The target is the exodeoxyribonuclease 7 small subunit from Chloroflexota.

Target sequence: MTSSPGPEPSDALQAAFALGDDDGFEAVYTRLEGVTKRLEEGGLTLDQTLALYEQGIALSRRAQALLDAAEQRIEVLRQGGD

Starting binder sequence: MSSEEREELLEELSKKLKEKYRAAIEMAEERLKEAKDSGNPSRDEKEIQKEIIRILKFMKRVSRVKRRMLKIAFLNIISKNRDNDSR

Predicted structure:
Amino acid sequence: MTSSPGPEPSDALQAAFALGDDDGFEAVYTRLEGVTKRLEEGGLTLDQTLALYEQGIALSRRAQALLDAAEQRIEVLRQGGD
Amino acid sequence: MSSEEREELLEELSKKLKEKYRAAIEMAEERLKEAKDSGNPSRDEKEIQKEIIRILKFMKRVSRVKRRMLKIAFLNIISKNRDNDSR
Repeated sequence: MTSSPGPEPSDALQAAFALGDDDGFEAVYTRLEGVTKRLEEGGLTLDQTLALYEQGIALSRRAQALLDAAEQRIEVLRQGGD
Repeated sequence: MSSEEREELLEELSKKLKEKYRAAIEMAEERLKEAKDSGNPSRDEKEIQKEIIRILKFMKRVSRVKRRMLKIAFLNIISKNRDNDSR
């Protein structure tokens, strides 16, 4: 009996970081959350609000790019790990 | 529901979420352009701020949902590979 065990649970969790987590998604999400919270607090001029909104759009685009990359990785694995 | 039917539903949901996410970004950029170009006295500043916040919160929520879906899909693939390696 020489079969290798499958991935260990810690490997699966670390692979979840490879879905854009360890290089950026959680940081991007946390920054986007900070932007929305600052906007909700109020007390900003319109110009300040638009500057934060522009930052929020940029962070959202970064989040989308990270998710698209992770989705492509998953599709390769679904097709048999090519 | 079968495993194959569940995967088809997850793929359909992911496609719909991607479409909604792209639409939200386009709407967010359009609103930003309008606000920057506006000398328009008919637009309420508070209304613009509320709309901007709602758009950002929507984009934040969609990205989190999509990430969770991708994690589930990844874990399902690993689980299947693990079962195939067993005898």

All structures here were modeled, so every effect on binding is a prediction and none a measurement.

When L32E was introduced into the starting binder, the first parent, predicted binding weakened. The leucine, on the binder's first helix, had packed against target L50, Y53, E54 and I57, whereas glutamate only grazed L50. A carboxylate probably suited neither this largely nonpolar patch nor the nearby charge of E54.

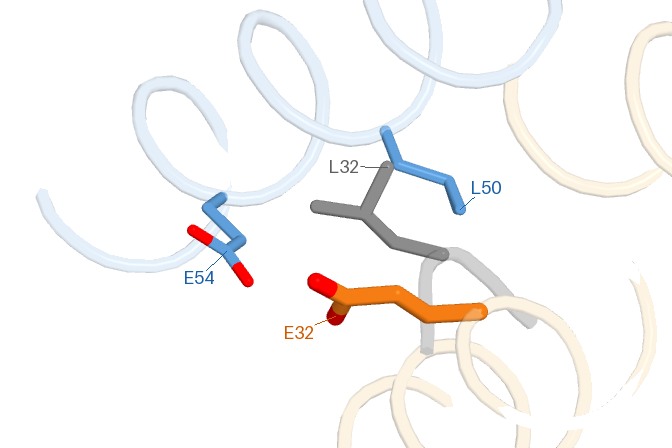
L32E beside target L50 and E54, with the old binder overlaid on the new pose, the old side chain gray, the new one orange and target residues blue. These views use one predicted model apiece and draw its polar contacts as dashes; the text goes by what most predictions agree on, which may be fewer bonds.

The complex bearing I78M was likely looser than the parent's. Neither isoleucine nor methionine at this position, late in the binder's second helix, held a steady contact with the target, so the contacts left the loss unexplained.

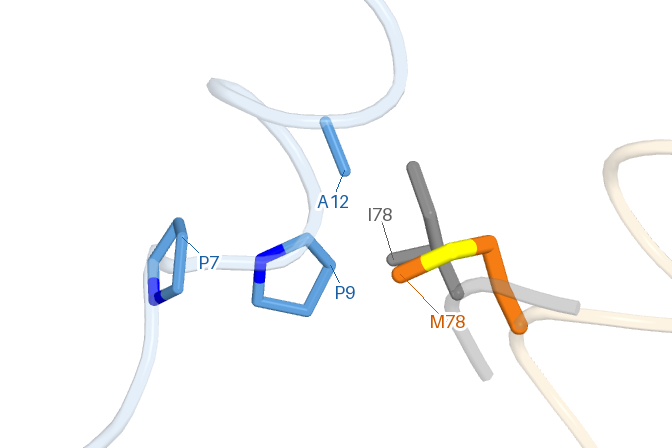
I78M with target P7, P9 and A12.

A28Y was likely a major setback. The binder's alanine had lain against target Y53 and I57, with its backbone hydrogen-bonded to Y53. Tyrosine lost these contacts and merely brushed L50, and binder Y21 lost its hydrogen bond to the target as well. The ring was apparently too large for a place where the helices approached closely.

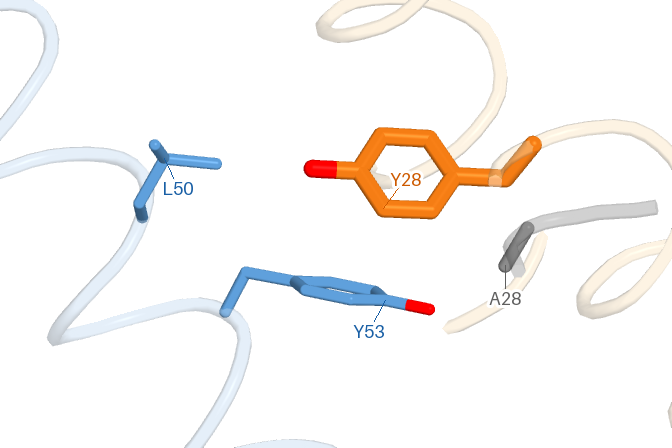
A28Y near target L50 and Y53, with the old binder overlaid on the new pose.

The A35P variant was predicted to lose much of its affinity. Alanine had packed on target L50, but proline made no lasting contact, and binder A28 and L32 also gave up part of their packing. Proline lacks the amide hydrogen that a helix needs, and it may have distorted this stretch of the first helix.

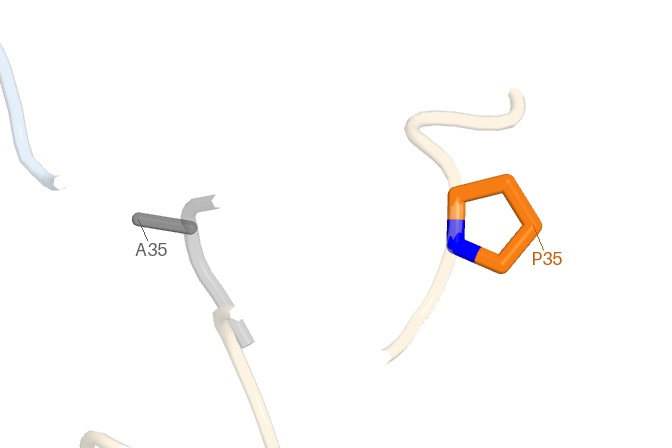
A35P, with the old binder overlaid on the new pose and no target residue close enough to draw.

Following F74V, the binder was expected to bind about as tightly as the parent, which was retained. Phenylalanine on the second helix had reached target A15, I74 and L77, while valine kept only I74. The ring's extra reach seemed to add little.

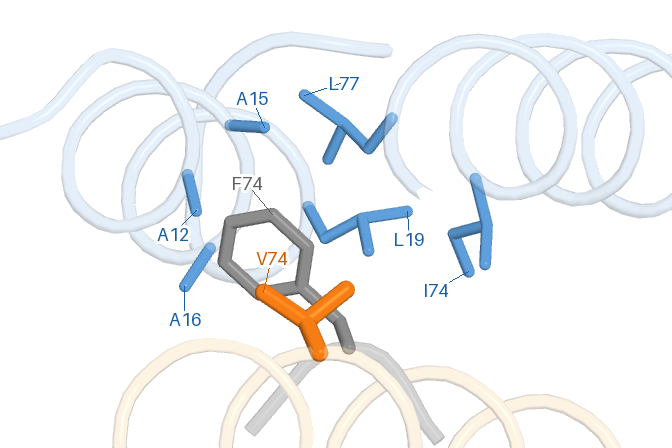
F74V among target A12, A15, A16, L19, I74 and L77.

With R67V in the parent, predicted binding was greatly weakened, and the binder could not be placed reliably on the target. The arginine had formed salt bridges with target D21 and E26 while packing against F25 and L67. Valine offered neither the charge nor the length for that double role, a plausible reason for the loss.

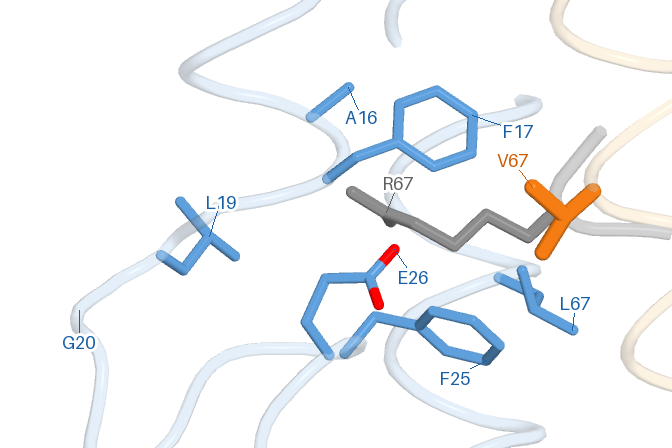
R67V with target residues including L19, F25, E26 and L67.

The complex formed with E29Q was likely far looser than the parent's, and its geometry was uncertain. The binder's glutamate had rested on target I57 and paired with R61. Because glutamine has nearly the same shape but no charge, the result suggested that this salt bridge mattered.

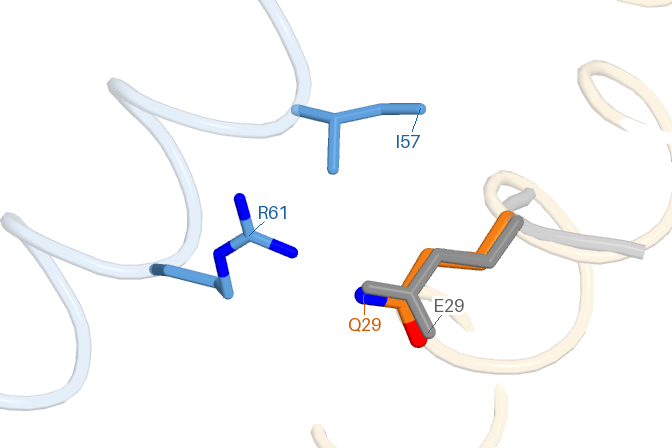
E29Q beside target I57 and R61.

I52D+R67Q was likely a severe setback, with no dependable model of the complex. Binder I52 had packed on target Y53, so aspartate would have brought a charge to an aromatic surface. Glutamine at binder position 67 could not reproduce the salt bridges to target D21 and E26. Either edit might have been responsible.

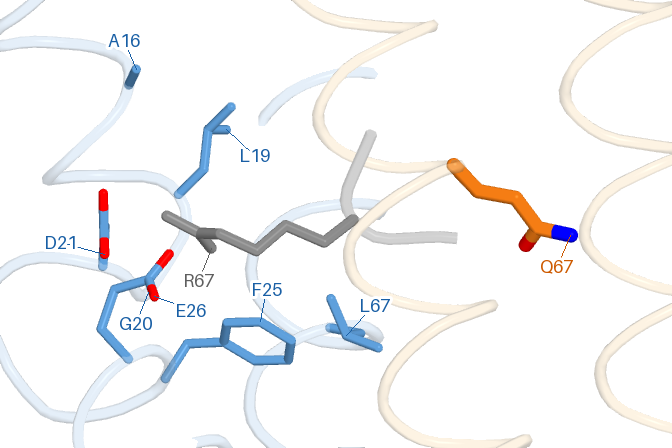
R67Q, overlaid on the parent's pose, with target residues including D21, F25, E26 and L67.

The F74I+I77N variant suffered a large loss of predicted affinity, and its placement was unresolved. In the parent, binder F74 had touched target A15, I74 and L77, and binder I77 had leaned on target R78. The earlier tolerance of valine at 74 cast suspicion on the asparagine, which is polar and a poor helix former, but neither edit was tried alone.

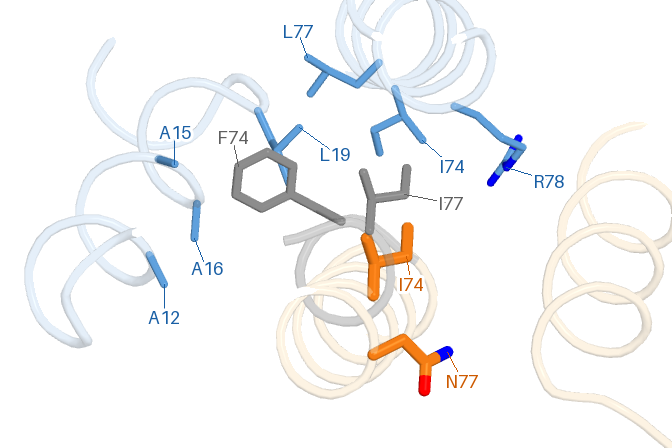
F74I+I77N, overlaid on the parent's pose, with target residues including A15, I74, L77 and R78.

Following L56V, the binder was expected to bind much less tightly. Leucine on the second helix had packed against target Y53 and G56, and valine retained only Y53. Glycine leaves a hollow in a helix surface, and the shorter valine probably could not fill it. New packing by binder I25 and I55 did not compensate.

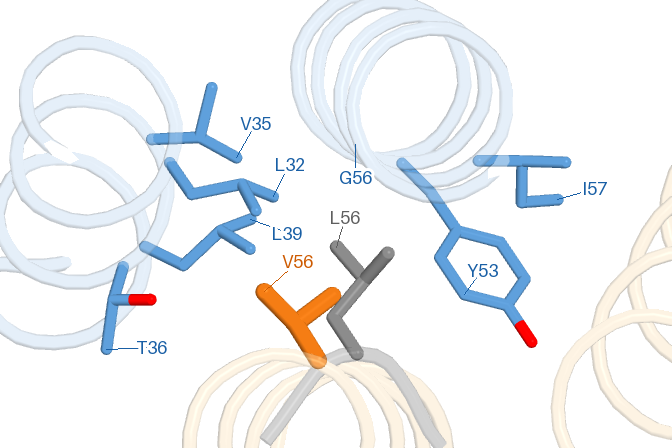
L56V with target residues including T36, L39, Y53 and G56.

Introducing Y21T+I78W weakened predicted binding. Binder Y21 had hydrogen-bonded to the backbone of target S60 and packed on S60 and Q64, whereas threonine kept only the Q64 contact. Tryptophan reached target P9 from a position that had lacked a steady partner. Lost packing at 21 may have outweighed that gain, although the two effects were not separated.

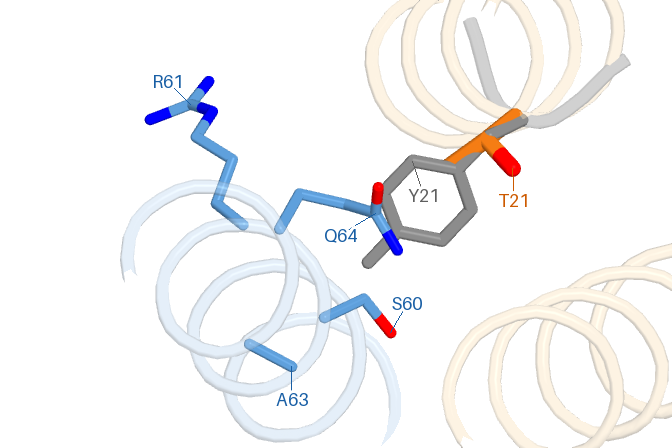
Y21T beside target S60, R61, A63 and Q64.

The complex bearing I52D+K60L was likely much looser than the parent's, and no trustworthy arrangement emerged. Binder K60 had lain along target Y29, L32 and E33, and leucine removed its charge while keeping a nonpolar surface. Aspartate again replaced the isoleucine that had covered target Y53. Its presence in both poorly placed variants made it a suspect, without isolating it.

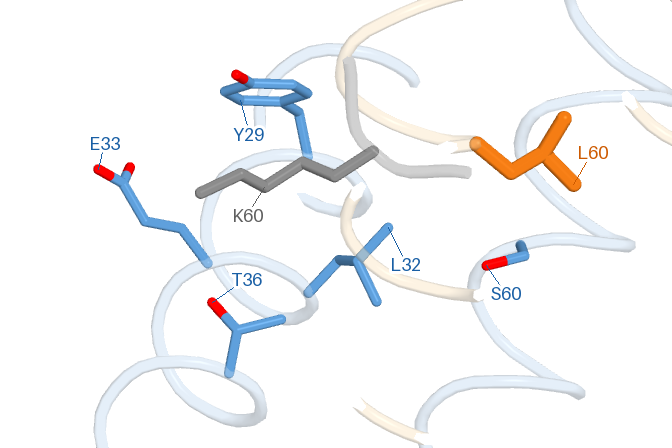
K60L, overlaid on the parent's pose, with target Y29, L32, E33, T36 and S60.

E11F+L70E was likely a large setback, again without a reliable binding geometry. Binder E11 had only skimmed target R78, while binder L70 had sat against target L67, E71 and I74. Glutamate at 70 would have put a negative charge among nonpolar side chains and beside another acid. That was a plausible cause, though the phenylalanine could have contributed.

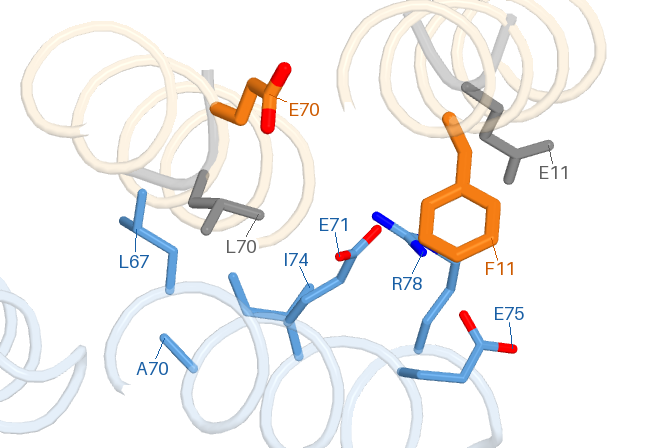
E11F+L70E, overlaid on the parent's pose, with target residues including L67, E71, I74 and R78.

The R31F variant gained predicted affinity and became the parent. Arginine on the first helix had scarcely reached target Y53, but phenylalanine packed against it. The new ring presumably buried more of a tyrosine already flanked by binder A28, L32, I52 and L56. The gain came despite the loss of a salt bridge between binder K66 and target D68.

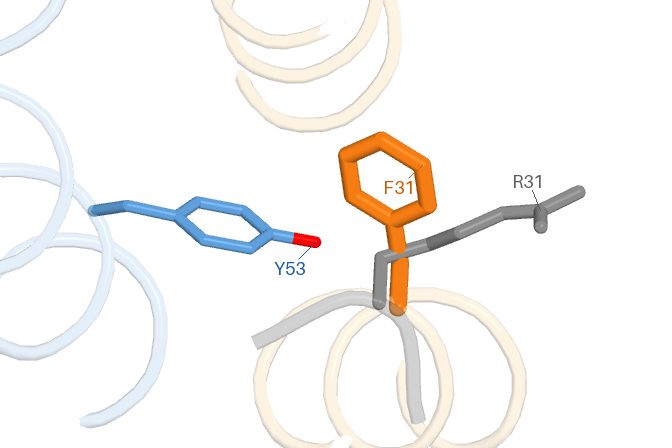
R31F beside target Y53.

Following I53V+K60L, the binder was expected to bind more tightly than the R31F parent, and both edits were carried forward. Valine preserved the isoleucine's packing on target L39 and E40. Leucine kept the lysine's contacts with target Y29, L32 and E33 and added T36, suggesting that this site suited a hydrocarbon side chain. Binder Q49 also traded its hydrogen bond to target T49 for bonds to the backbone of L39 and E40, and binder I48 settled on target L46. Neither edit could be credited alone, but the result pointed further to I52D as the problem in I52D+K60L.

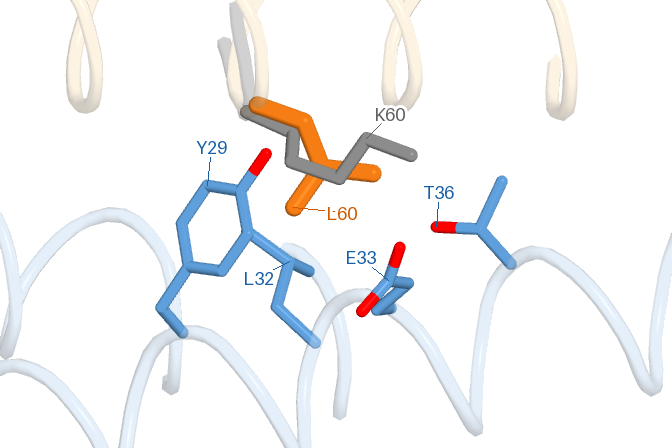
K60L with target Y29, L32, E33 and T36.

When Y21F+S63L was introduced into this new parent, predicted binding was essentially unchanged, and the edits were not kept. Phenylalanine lost the hydrogen bond to target S60 but still packed on S60 and Q64. Leucine extended the serine's contact with target F25 to Y29, A63 and Q64, while binder I25 and M59 lost packing around target S60. Gains and losses may have canceled.

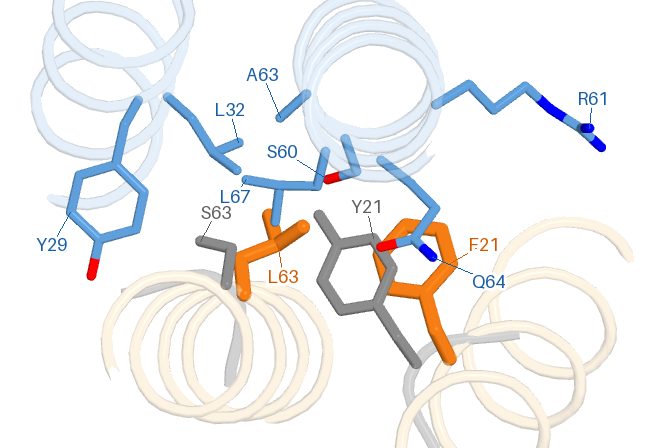
Y21F+S63L with target residues including Y29, S60, A63 and Q64.

The complex formed with I48S+K71Y was likely far looser than the parent's. Serine abandoned the contact that binder I48 had made with target L46, and neighboring Q49 and I52 each lost a contact too. Tyrosine packed on target F17, which the lysine had only brushed. Loosening around position 48 was a reasonable explanation, but the tyrosine's share was unknown.

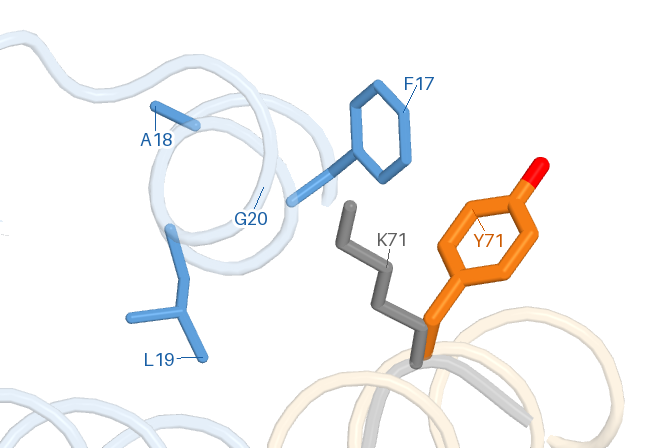
K71Y beside target F17, A18, L19 and G20.

E45D+R64K was likely a setback. Both edits preserved charge and packing partner, with binder position 45 still on target L46 and position 64 still on target Y29. Binder R67, however, lost the salt bridge it had made with target D23 in the parent. The shorter side chains may have shifted the fit, though their own contacts gave no clear explanation.

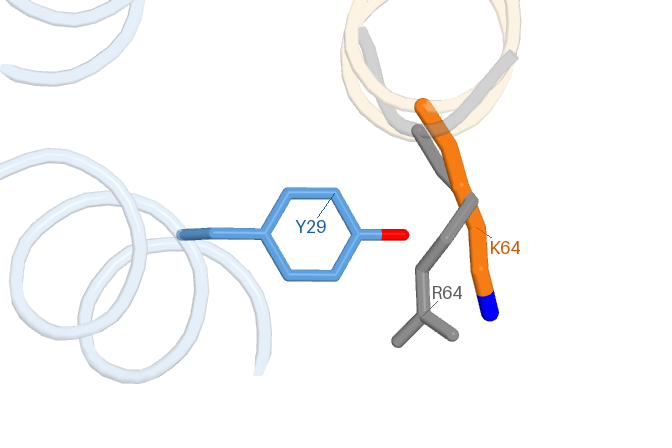
R64K beside target Y29.

The A35I variant kept the parent's predicted affinity and was not adopted. Isoleucine packed on target L50 as alanine had, and its added bulk found no new partner. This tolerance supported the idea that proline had harmed the site through the backbone.

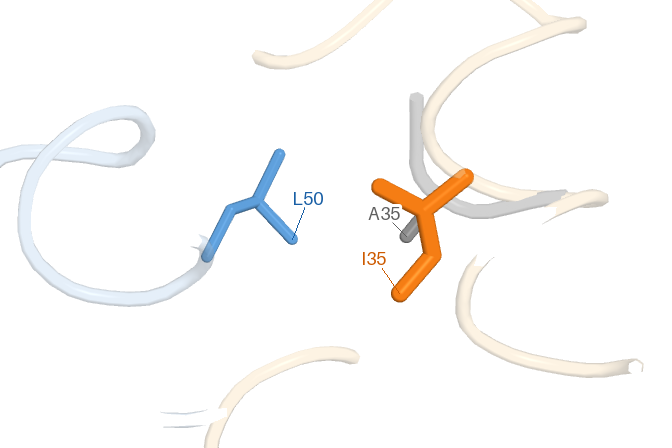
A35I beside target L50.

The best design overall carried R31F+I53V+K60L. It was predicted to bind far better than the starting binder, with a confidently modeled interface.

Final binder sequence: MSSEEREELLEELSKKLKEKYRAAIEMAEEFLKEAKDSGNPSRDEKEIQKEIVRILKFMLRVSRVKRRMLKIAFLNIISKNRDNDSR

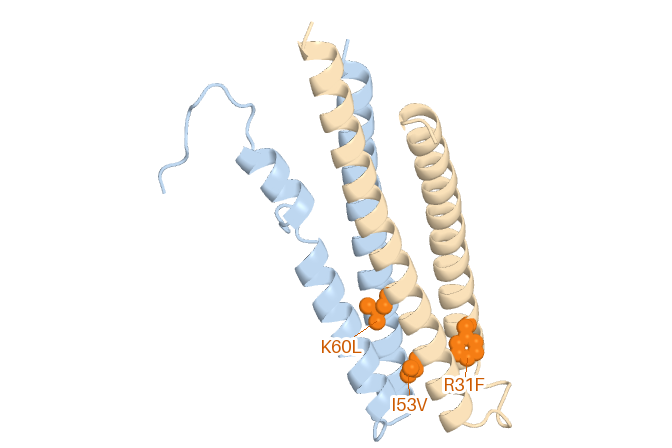
The final complex, with the target pale blue, the binder pale orange and the side chains that differ from the start shown as orange spheres.

The predictions favored a nonpolar enclosure around target Y53 and its neighbors L50, G56 and I57. On the binder, this meant a small residue at 28, an aromatic ring at 31, leucine at 32 and the reach of leucine at 56. Edits made only in pairs gave weaker support for hydrophobic side chains at 48, 52, 60 and 70, and for a ring at 21 against target S60 and Q64. Charge was favored where it had a partner, notably binder E29 against target R61 and the long binder R67 between target F25 and the acidic residues around it. Binder positions 35 and 74 tolerated some change in nonpolar size. The predictions argued against bulk at 28, proline at 35, a shorter side chain at 56, neutralizing 29 or 67, and acids facing the target's hydrophobic patches.